Nanobody design against a DUF771 domain-containing protein

A lone tryptophan among glutamates and aspartates marks this binding site on the DUF771 domain-containing protein of Limosilactobacillus fermentum. The binder is a 120-residue nanobody, numbered sequentially rather than by an antibody scheme. All structures and effects on binding here are a prediction model's estimates, not measurements.

Target: MMNKHKKHGGNEVLIELSESDYRRIAAELQPYLGQQPGVGWLRLADARPGLFANKSPTWIRTFIFDEFPEINIESGSEEAWVMNAHGKGKATQVYVPRARKWLDDHFDEIDWDAKL

Starting nanobody: EVQLVESGGGLVQAGGSLRLSCAASGFIGDDLSYYWYRQAPGKEREWVAAIYRNGIMVYADSVKGRFTISRDNSKNTVYLQMNSLKPEDTAVYYCNVRQRLGGEPLQSYWGQGTQVTVSS

In the starting model, the nanobody's Tyr35 and Tyr52 hydrogen bond to the target's Glu70, and Tyr52 also reaches the target's Trp102. Framework residues Tyr37 and Trp47 cover the target's Pro69, while three nanobody arginines pair with acidic side chains. Each variant is built on the incumbent, the best design so far, and compared with it. Mutations always refer to the nanobody.

R53Y with L106I ranks far worse. In the incumbent, CDR2's Arg53 forms salt bridges with the target's Asp108 and Glu109, and CDR3's Leu106 rests against the target's Ile110 and Asp111. Tyrosine gives up the charge, and isoleucine branches closer to the backbone. The variant cannot be placed reliably, so its new contacts are unknown.

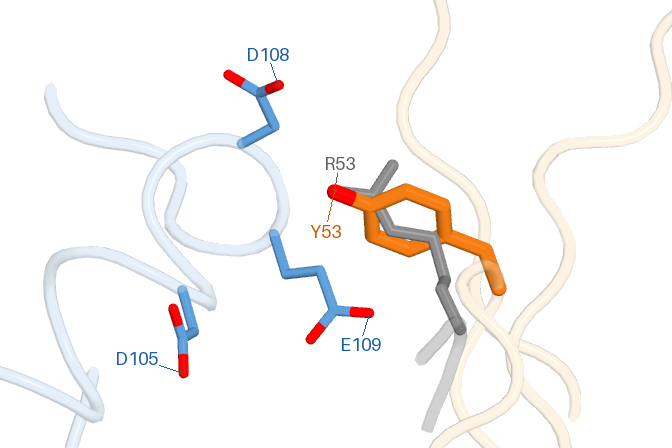
R53Y near the target's Asp108 and Glu109, with the old side chain gray, the new one orange and target residues blue. Dashes in these pictures mark polar contacts in a single prediction; the discussion ignores those that don't recur across predictions.

S33G plus Y35N is predicted to bind much worse. In CDR1, Ser33 hydrogen bonds to the target's Glu109, and Tyr35 both bonds to and leans on Glu70. Glycine has no hydroxyl, and asparagine probably lacks the reach of tyrosine. No dependable binding geometry emerges.

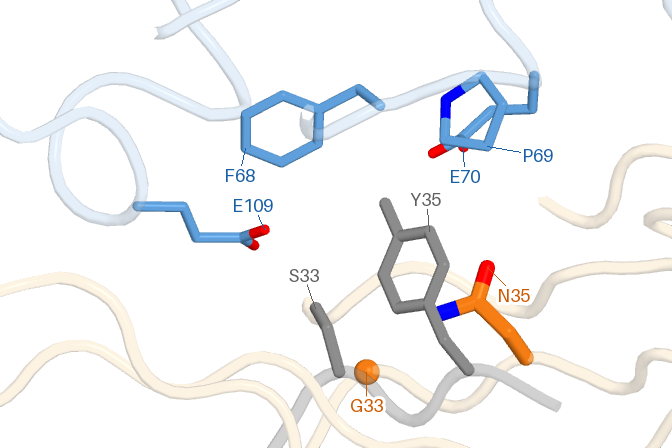
S33G and Y35N beside the target's Pro69, Glu70 and Glu109.

A variant carrying S33G, Y52G and L106R ranks far below the incumbent, with its position unresolved. Glycine at 52 deletes the ring lying against the target's Glu70 and His106, along with the hydroxyl that bonds to Glu70 and Trp102. The Ser33 hydroxyl goes too. Arginine at 106 might seem suited to an acidic surface, but any benefit is hidden in this combination.

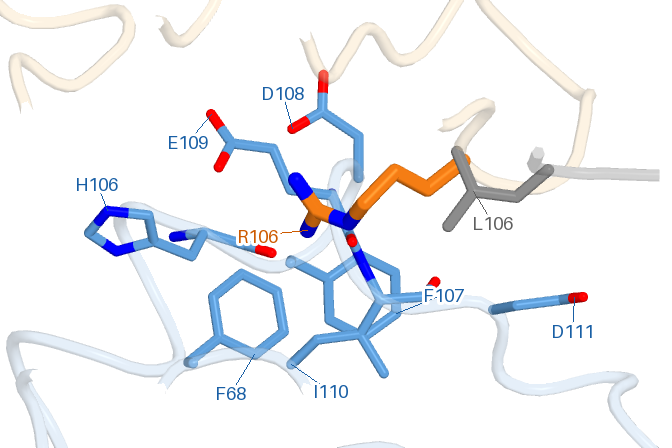
L106R on the incumbent's pose, near the target's Glu109, Ile110 and Asp111.

With V58A and Y59H, predicted binding is much worse. The nanobody's Val58 sits against the target's Glu70 and Glu79, whereas Tyr59 only grazes the Ser75 to Ser77 loop. Alanine may leave a gap beside the glutamates' carbon stems, though the model gives no trustworthy complex to check.

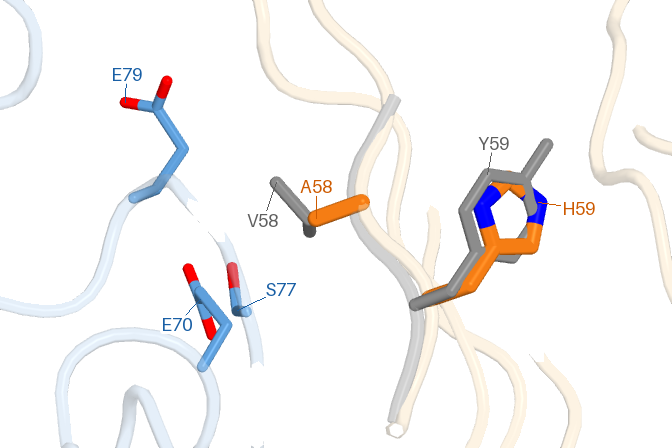
V58A and Y59H on the incumbent's pose, near the target's Glu70, Ser77 and Glu79.

Combining S33I, I56K and Y59I gives a far worse ranking. The nanobody's Ile56 touches the target's Glu79, which a lysine could in principle pair with. However, isoleucine at 33 cannot hydrogen bond to Glu109, and position 59 loses its ring. The docking is too uncertain to separate these effects.

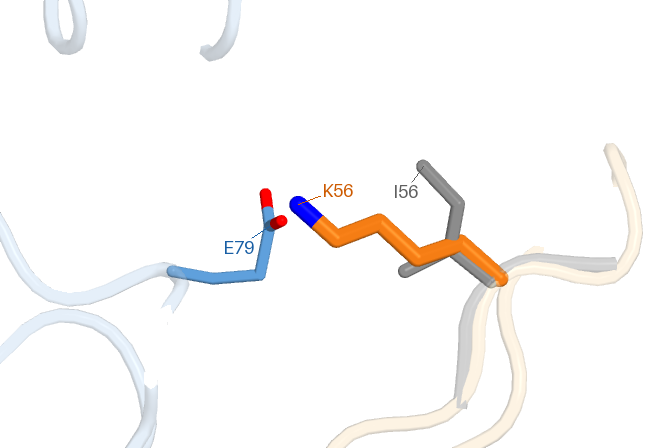
I56K on the incumbent's pose, beside the target's Glu79.

Y52F, P105E and L106Y together are predicted to bind far worse, without a settled orientation. Phenylalanine keeps the ring but drops the hydroxyl serving the target's Glu70 and Trp102. The nanobody's Pro105 just brushes the target's Asp111, so glutamate there could be repelled, while tyrosine adds bulk next door.

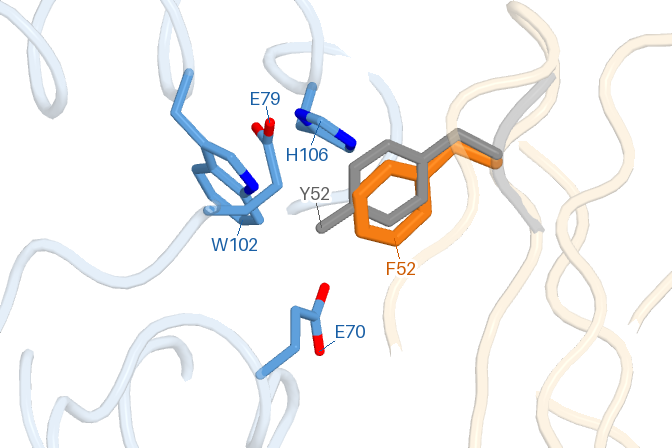
Y52F on the incumbent's pose, among the target's Glu70, Trp102 and His106.

The set Y35L, R98D and L106V ranks much worse. CDR3's Arg98 forms a salt bridge with the target's Glu67, and aspartate likely turns that attraction into repulsion. Leucine at 35 cannot bond to Glu70, and valine shortens the side chain facing Ile110. Where this variant would sit is unclear.

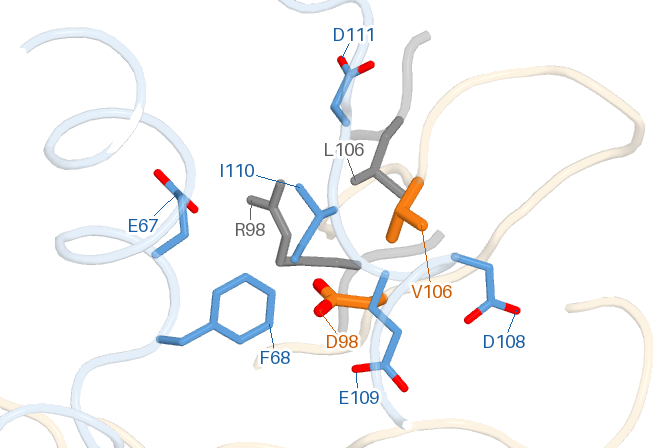
R98D and L106V on the incumbent's pose, near the target's Glu67, Ile110 and Asp111.

For Y35G, R53K and L106F, the ranking is far worse, and no credible arrangement is found. Lysine preserves the charge facing the target's Asp108 and Glu109, but glycine strips away a tyrosine partner of Glu70, and phenylalanine puts a rigid ring toward Ile110.

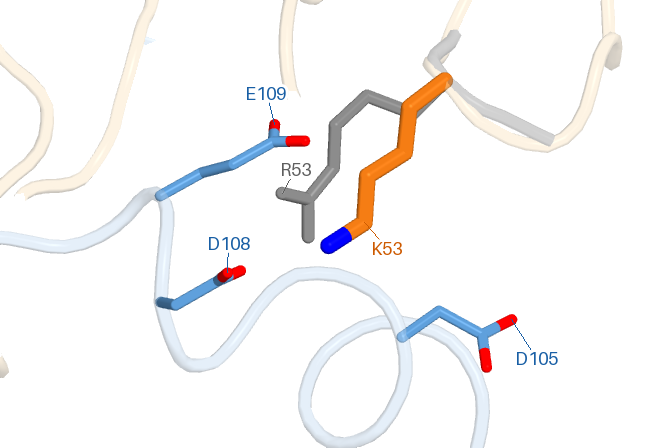
R53K on the incumbent's pose, near the target's Asp108 and Glu109.

Y52F, R53K and V58F yield much worse predicted binding. The mutations at 52 and 58 both border the target's Glu70, one removing a hydrogen bond donor and the other possibly crowding it. With the complex poorly defined, the lysine's own effect cannot be read.

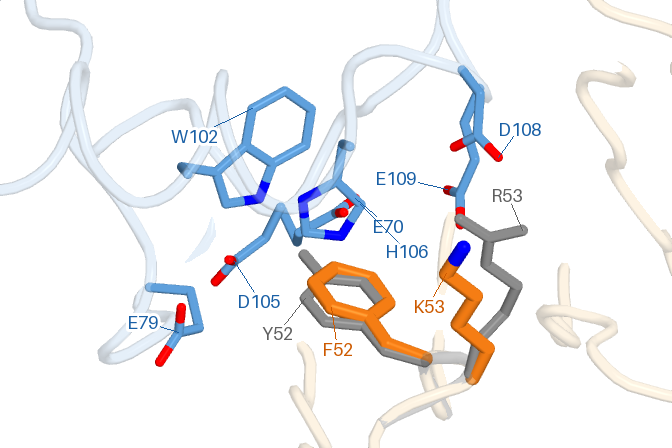
Y52F and R53K on the incumbent's pose, with the target's Glu70, Trp102, Asp108 and Glu109.

S33P, Y52T and I56F rank far worse as a group, and their placement is doubtful. Threonine has a hydroxyl but is probably too short to link the target's Glu70 and Trp102. Proline removes the donor to Glu109 and constrains CDR1, while phenylalanine enlarges the side chain beside Glu79.

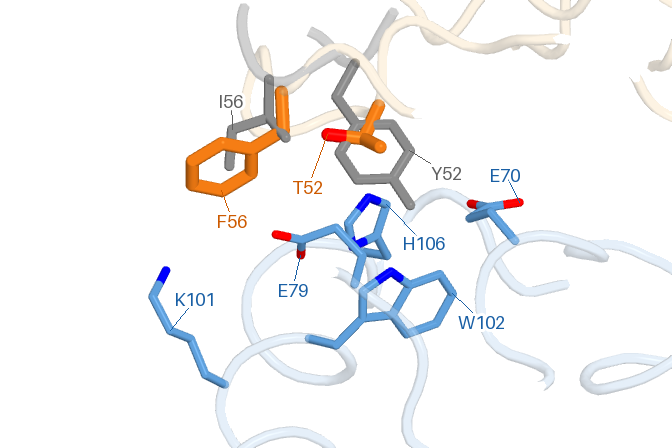
Y52T and I56F on the incumbent's pose, near the target's Glu70, Glu79 and Trp102.

The pair R98T and L106Y is predicted to bind much worse. Threonine cannot maintain the salt bridge to the target's Glu67, and tyrosine may fit poorly where leucine meets Ile110. Both are inferences, since the model finds no convincing fit.

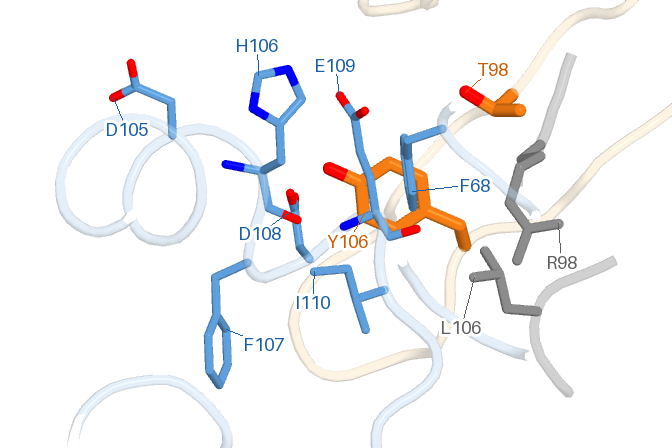
R98T and L106Y on the incumbent's pose, near the target's Phe68, Glu109 and Ile110.

D31S with R53K ranks better and becomes the incumbent. Lys53 keeps the salt bridge and packing with the target's Glu109, though not arginine's bridge to Asp108. Neither residue at nanobody position 31 contacts the target consistently, so the contacts do not explain the gain. Removing a negative charge may help against so acidic a surface. The result also suggests that the earlier R53K variants suffered from their other mutations.

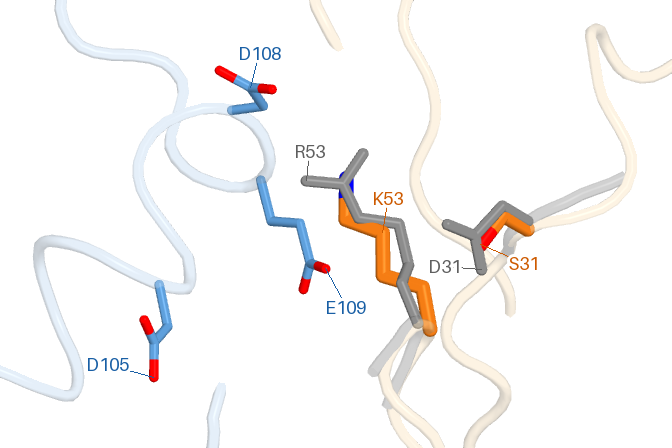
D31S and R53K, with the target's Asp105, Asp108 and Glu109.

On this new background, Y52L, Y59V and L106I rank far worse. The incumbent's Tyr52 now touches the target's Glu79 as well, and leucine offers neither its flat ring nor its hydrogen bonds. The other mutations reshape a marginal contact near Ser75 and the packing along Glu109 to Asp111. No reliable complex results.

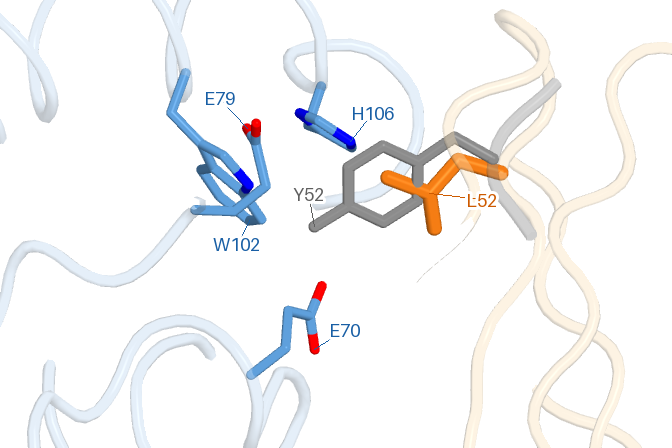
Y52L on the incumbent's pose, among the target's Glu70, Glu79, Trp102 and His106.

Predicted binding is far worse with V58N, R98Y and P105R, which leave the docking uncertain. The incumbent's Arg98 grips the target's Glu67 by both side chain and backbone and lies against Phe68. Tyrosine forfeits that charge, and asparagine makes the contact at 58 polar. An added arginine near the target's Asp111 does not make up for them.

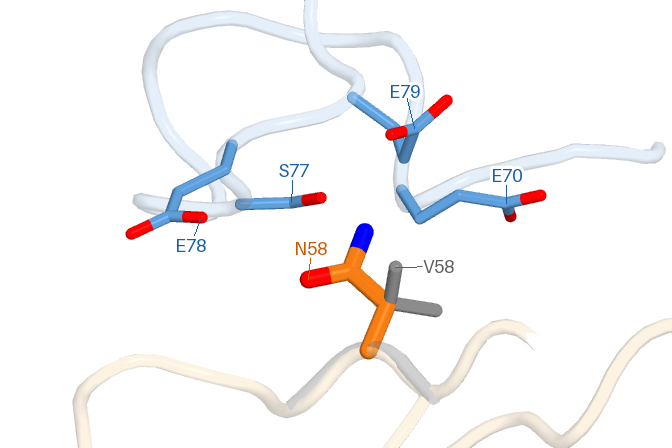
V58N on the incumbent's pose, beside the target's Glu70 and Glu79.

Y35R, R98S and R100L together rank much worse. Arginine at 35 could in principle pair with the target's Glu70, but it replaces a flat packing surface. Meanwhile CDR3 loses two positive charges, one bridging to Glu67 and one now only skimming Asp111. The model cannot position the variant with any assurance.

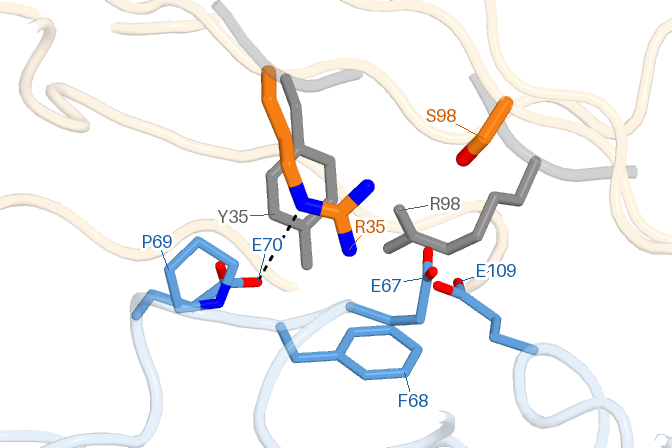
Y35R and R98S near the target's Glu67, Phe68 and Glu70.

S33P plus L106V is predicted to bind far worse. This time the contacts can be read. Pro33 merely grazes the target's Glu109 where serine made a hydrogen bond, and Val106 loses leucine's steady contact with Glu109, Ile110 and Asp111. The Lys53 salt bridge and the contact of Tyr52 with Glu79 also vanish, suggesting a wider loosening.

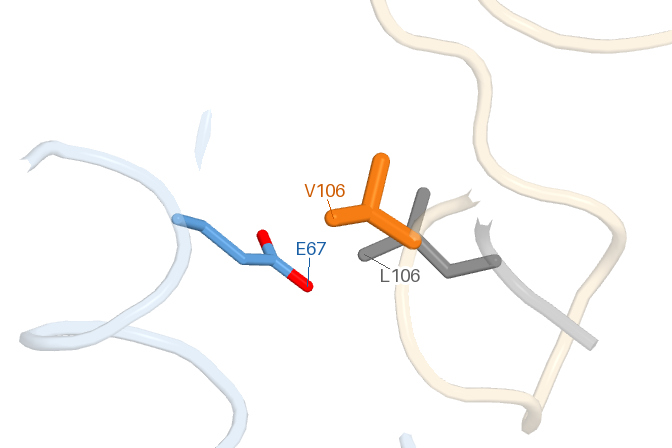
L106V and the target's Glu67, with the incumbent laid onto the variant's pose.

L32S, R98K and S108N rank better, and all are carried forward. Lys98 retains arginine's contacts with the target's Glu67 and Phe68 and packs more against Glu67. The nanobody's Asn108 adds a hydrogen bond to that glutamate where serine had no steady contact, while position 32 stays off the interface. Elsewhere, Tyr35 gains contact with Pro69, and Arg100 reaches Glu109 and the backbone of the target's Asp108. Ser33 and Leu106 let go of Glu109, and Ile56 recedes from Glu79. The closer hold on Glu67 is a plausible cause, but no mutation is tested alone.

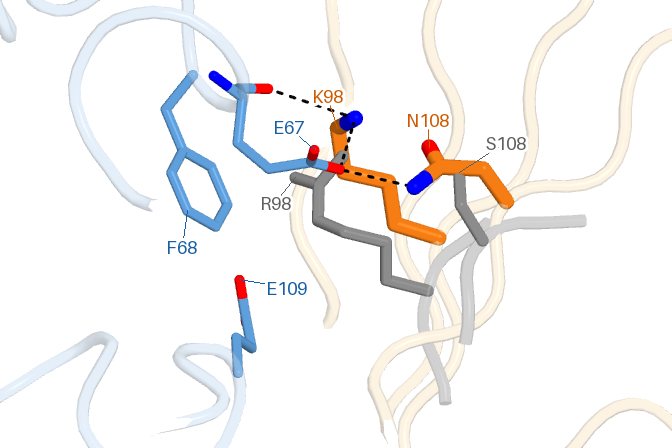
R98K and S108N with the target's Glu67, Phe68 and Glu109.

With Y52N, I56V and L106R, the ranking is far worse and the binding mode indeterminate. The incumbent's Leu106 now rests on the target's Glu67, so arginine looks complementary, and Ile56 has little contact to lose. Asparagine, however, probably cannot span the target's Glu70 and Trp102 as tyrosine does.

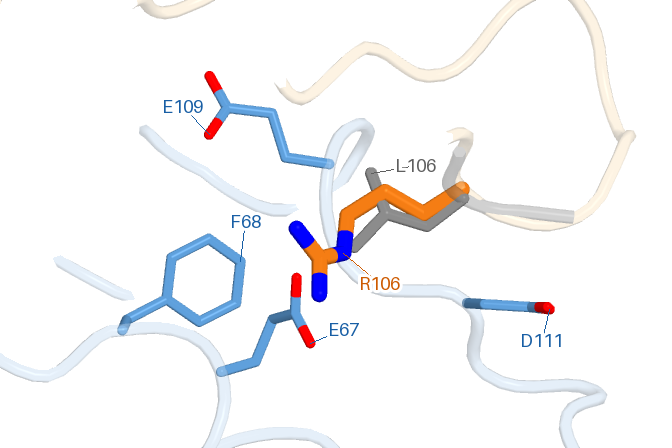
L106R on the incumbent's pose, near the target's Glu67, Phe68 and Asp111.

The best design overall carries D31S, L32S, R53K, R98K and S108N. It ranks far better than the start, and its interface is predicted with confidence.

Final nanobody: EVQLVESGGGLVQAGGSLRLSCAASGFIGDSSSYYWYRQAPGKEREWVAAIYKNGIMVYADSVKGRFTISRDNSKNTVYLQMNSLKPEDTAVYYCNVKQRLGGEPLQNYWGQGTQVTVSS

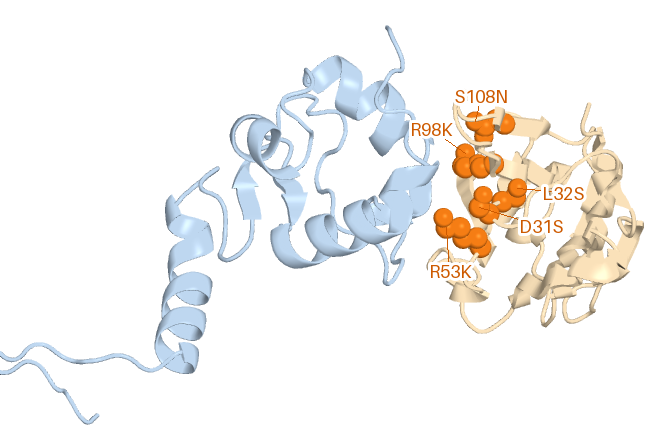
The final complex, with the target pale blue, the nanobody pale orange and mutated side chains as orange spheres.

The predictions favor tyrosines at nanobody positions 35 and 52, giving both rings and hydroxyls to the target's Glu70, with the compact, nonpolar Val58 alongside. In the framework, Tyr37 and Trp47 cover Pro69, while Asp61 and Lys64 bond to the backbone of the target's Ser75 and Gly76. These framework positions remain untested.

The target's Glu67 appears to want a long positive side chain at 98, supported by asparagine at 108 and leucine at 106. Arg100 holds the target's stretch from Asp108 to Asp111. Lysine is accepted at 53, although it is not among the final design's main contacts.

The predictions argue against replacing either tyrosine, removing the charge at 98, or altering Ser33, Val58 or Leu106, and adding positive charge alongside such changes does not rescue them. Because every variant combines mutations, these cautions apply more firmly to the combinations than to any single position.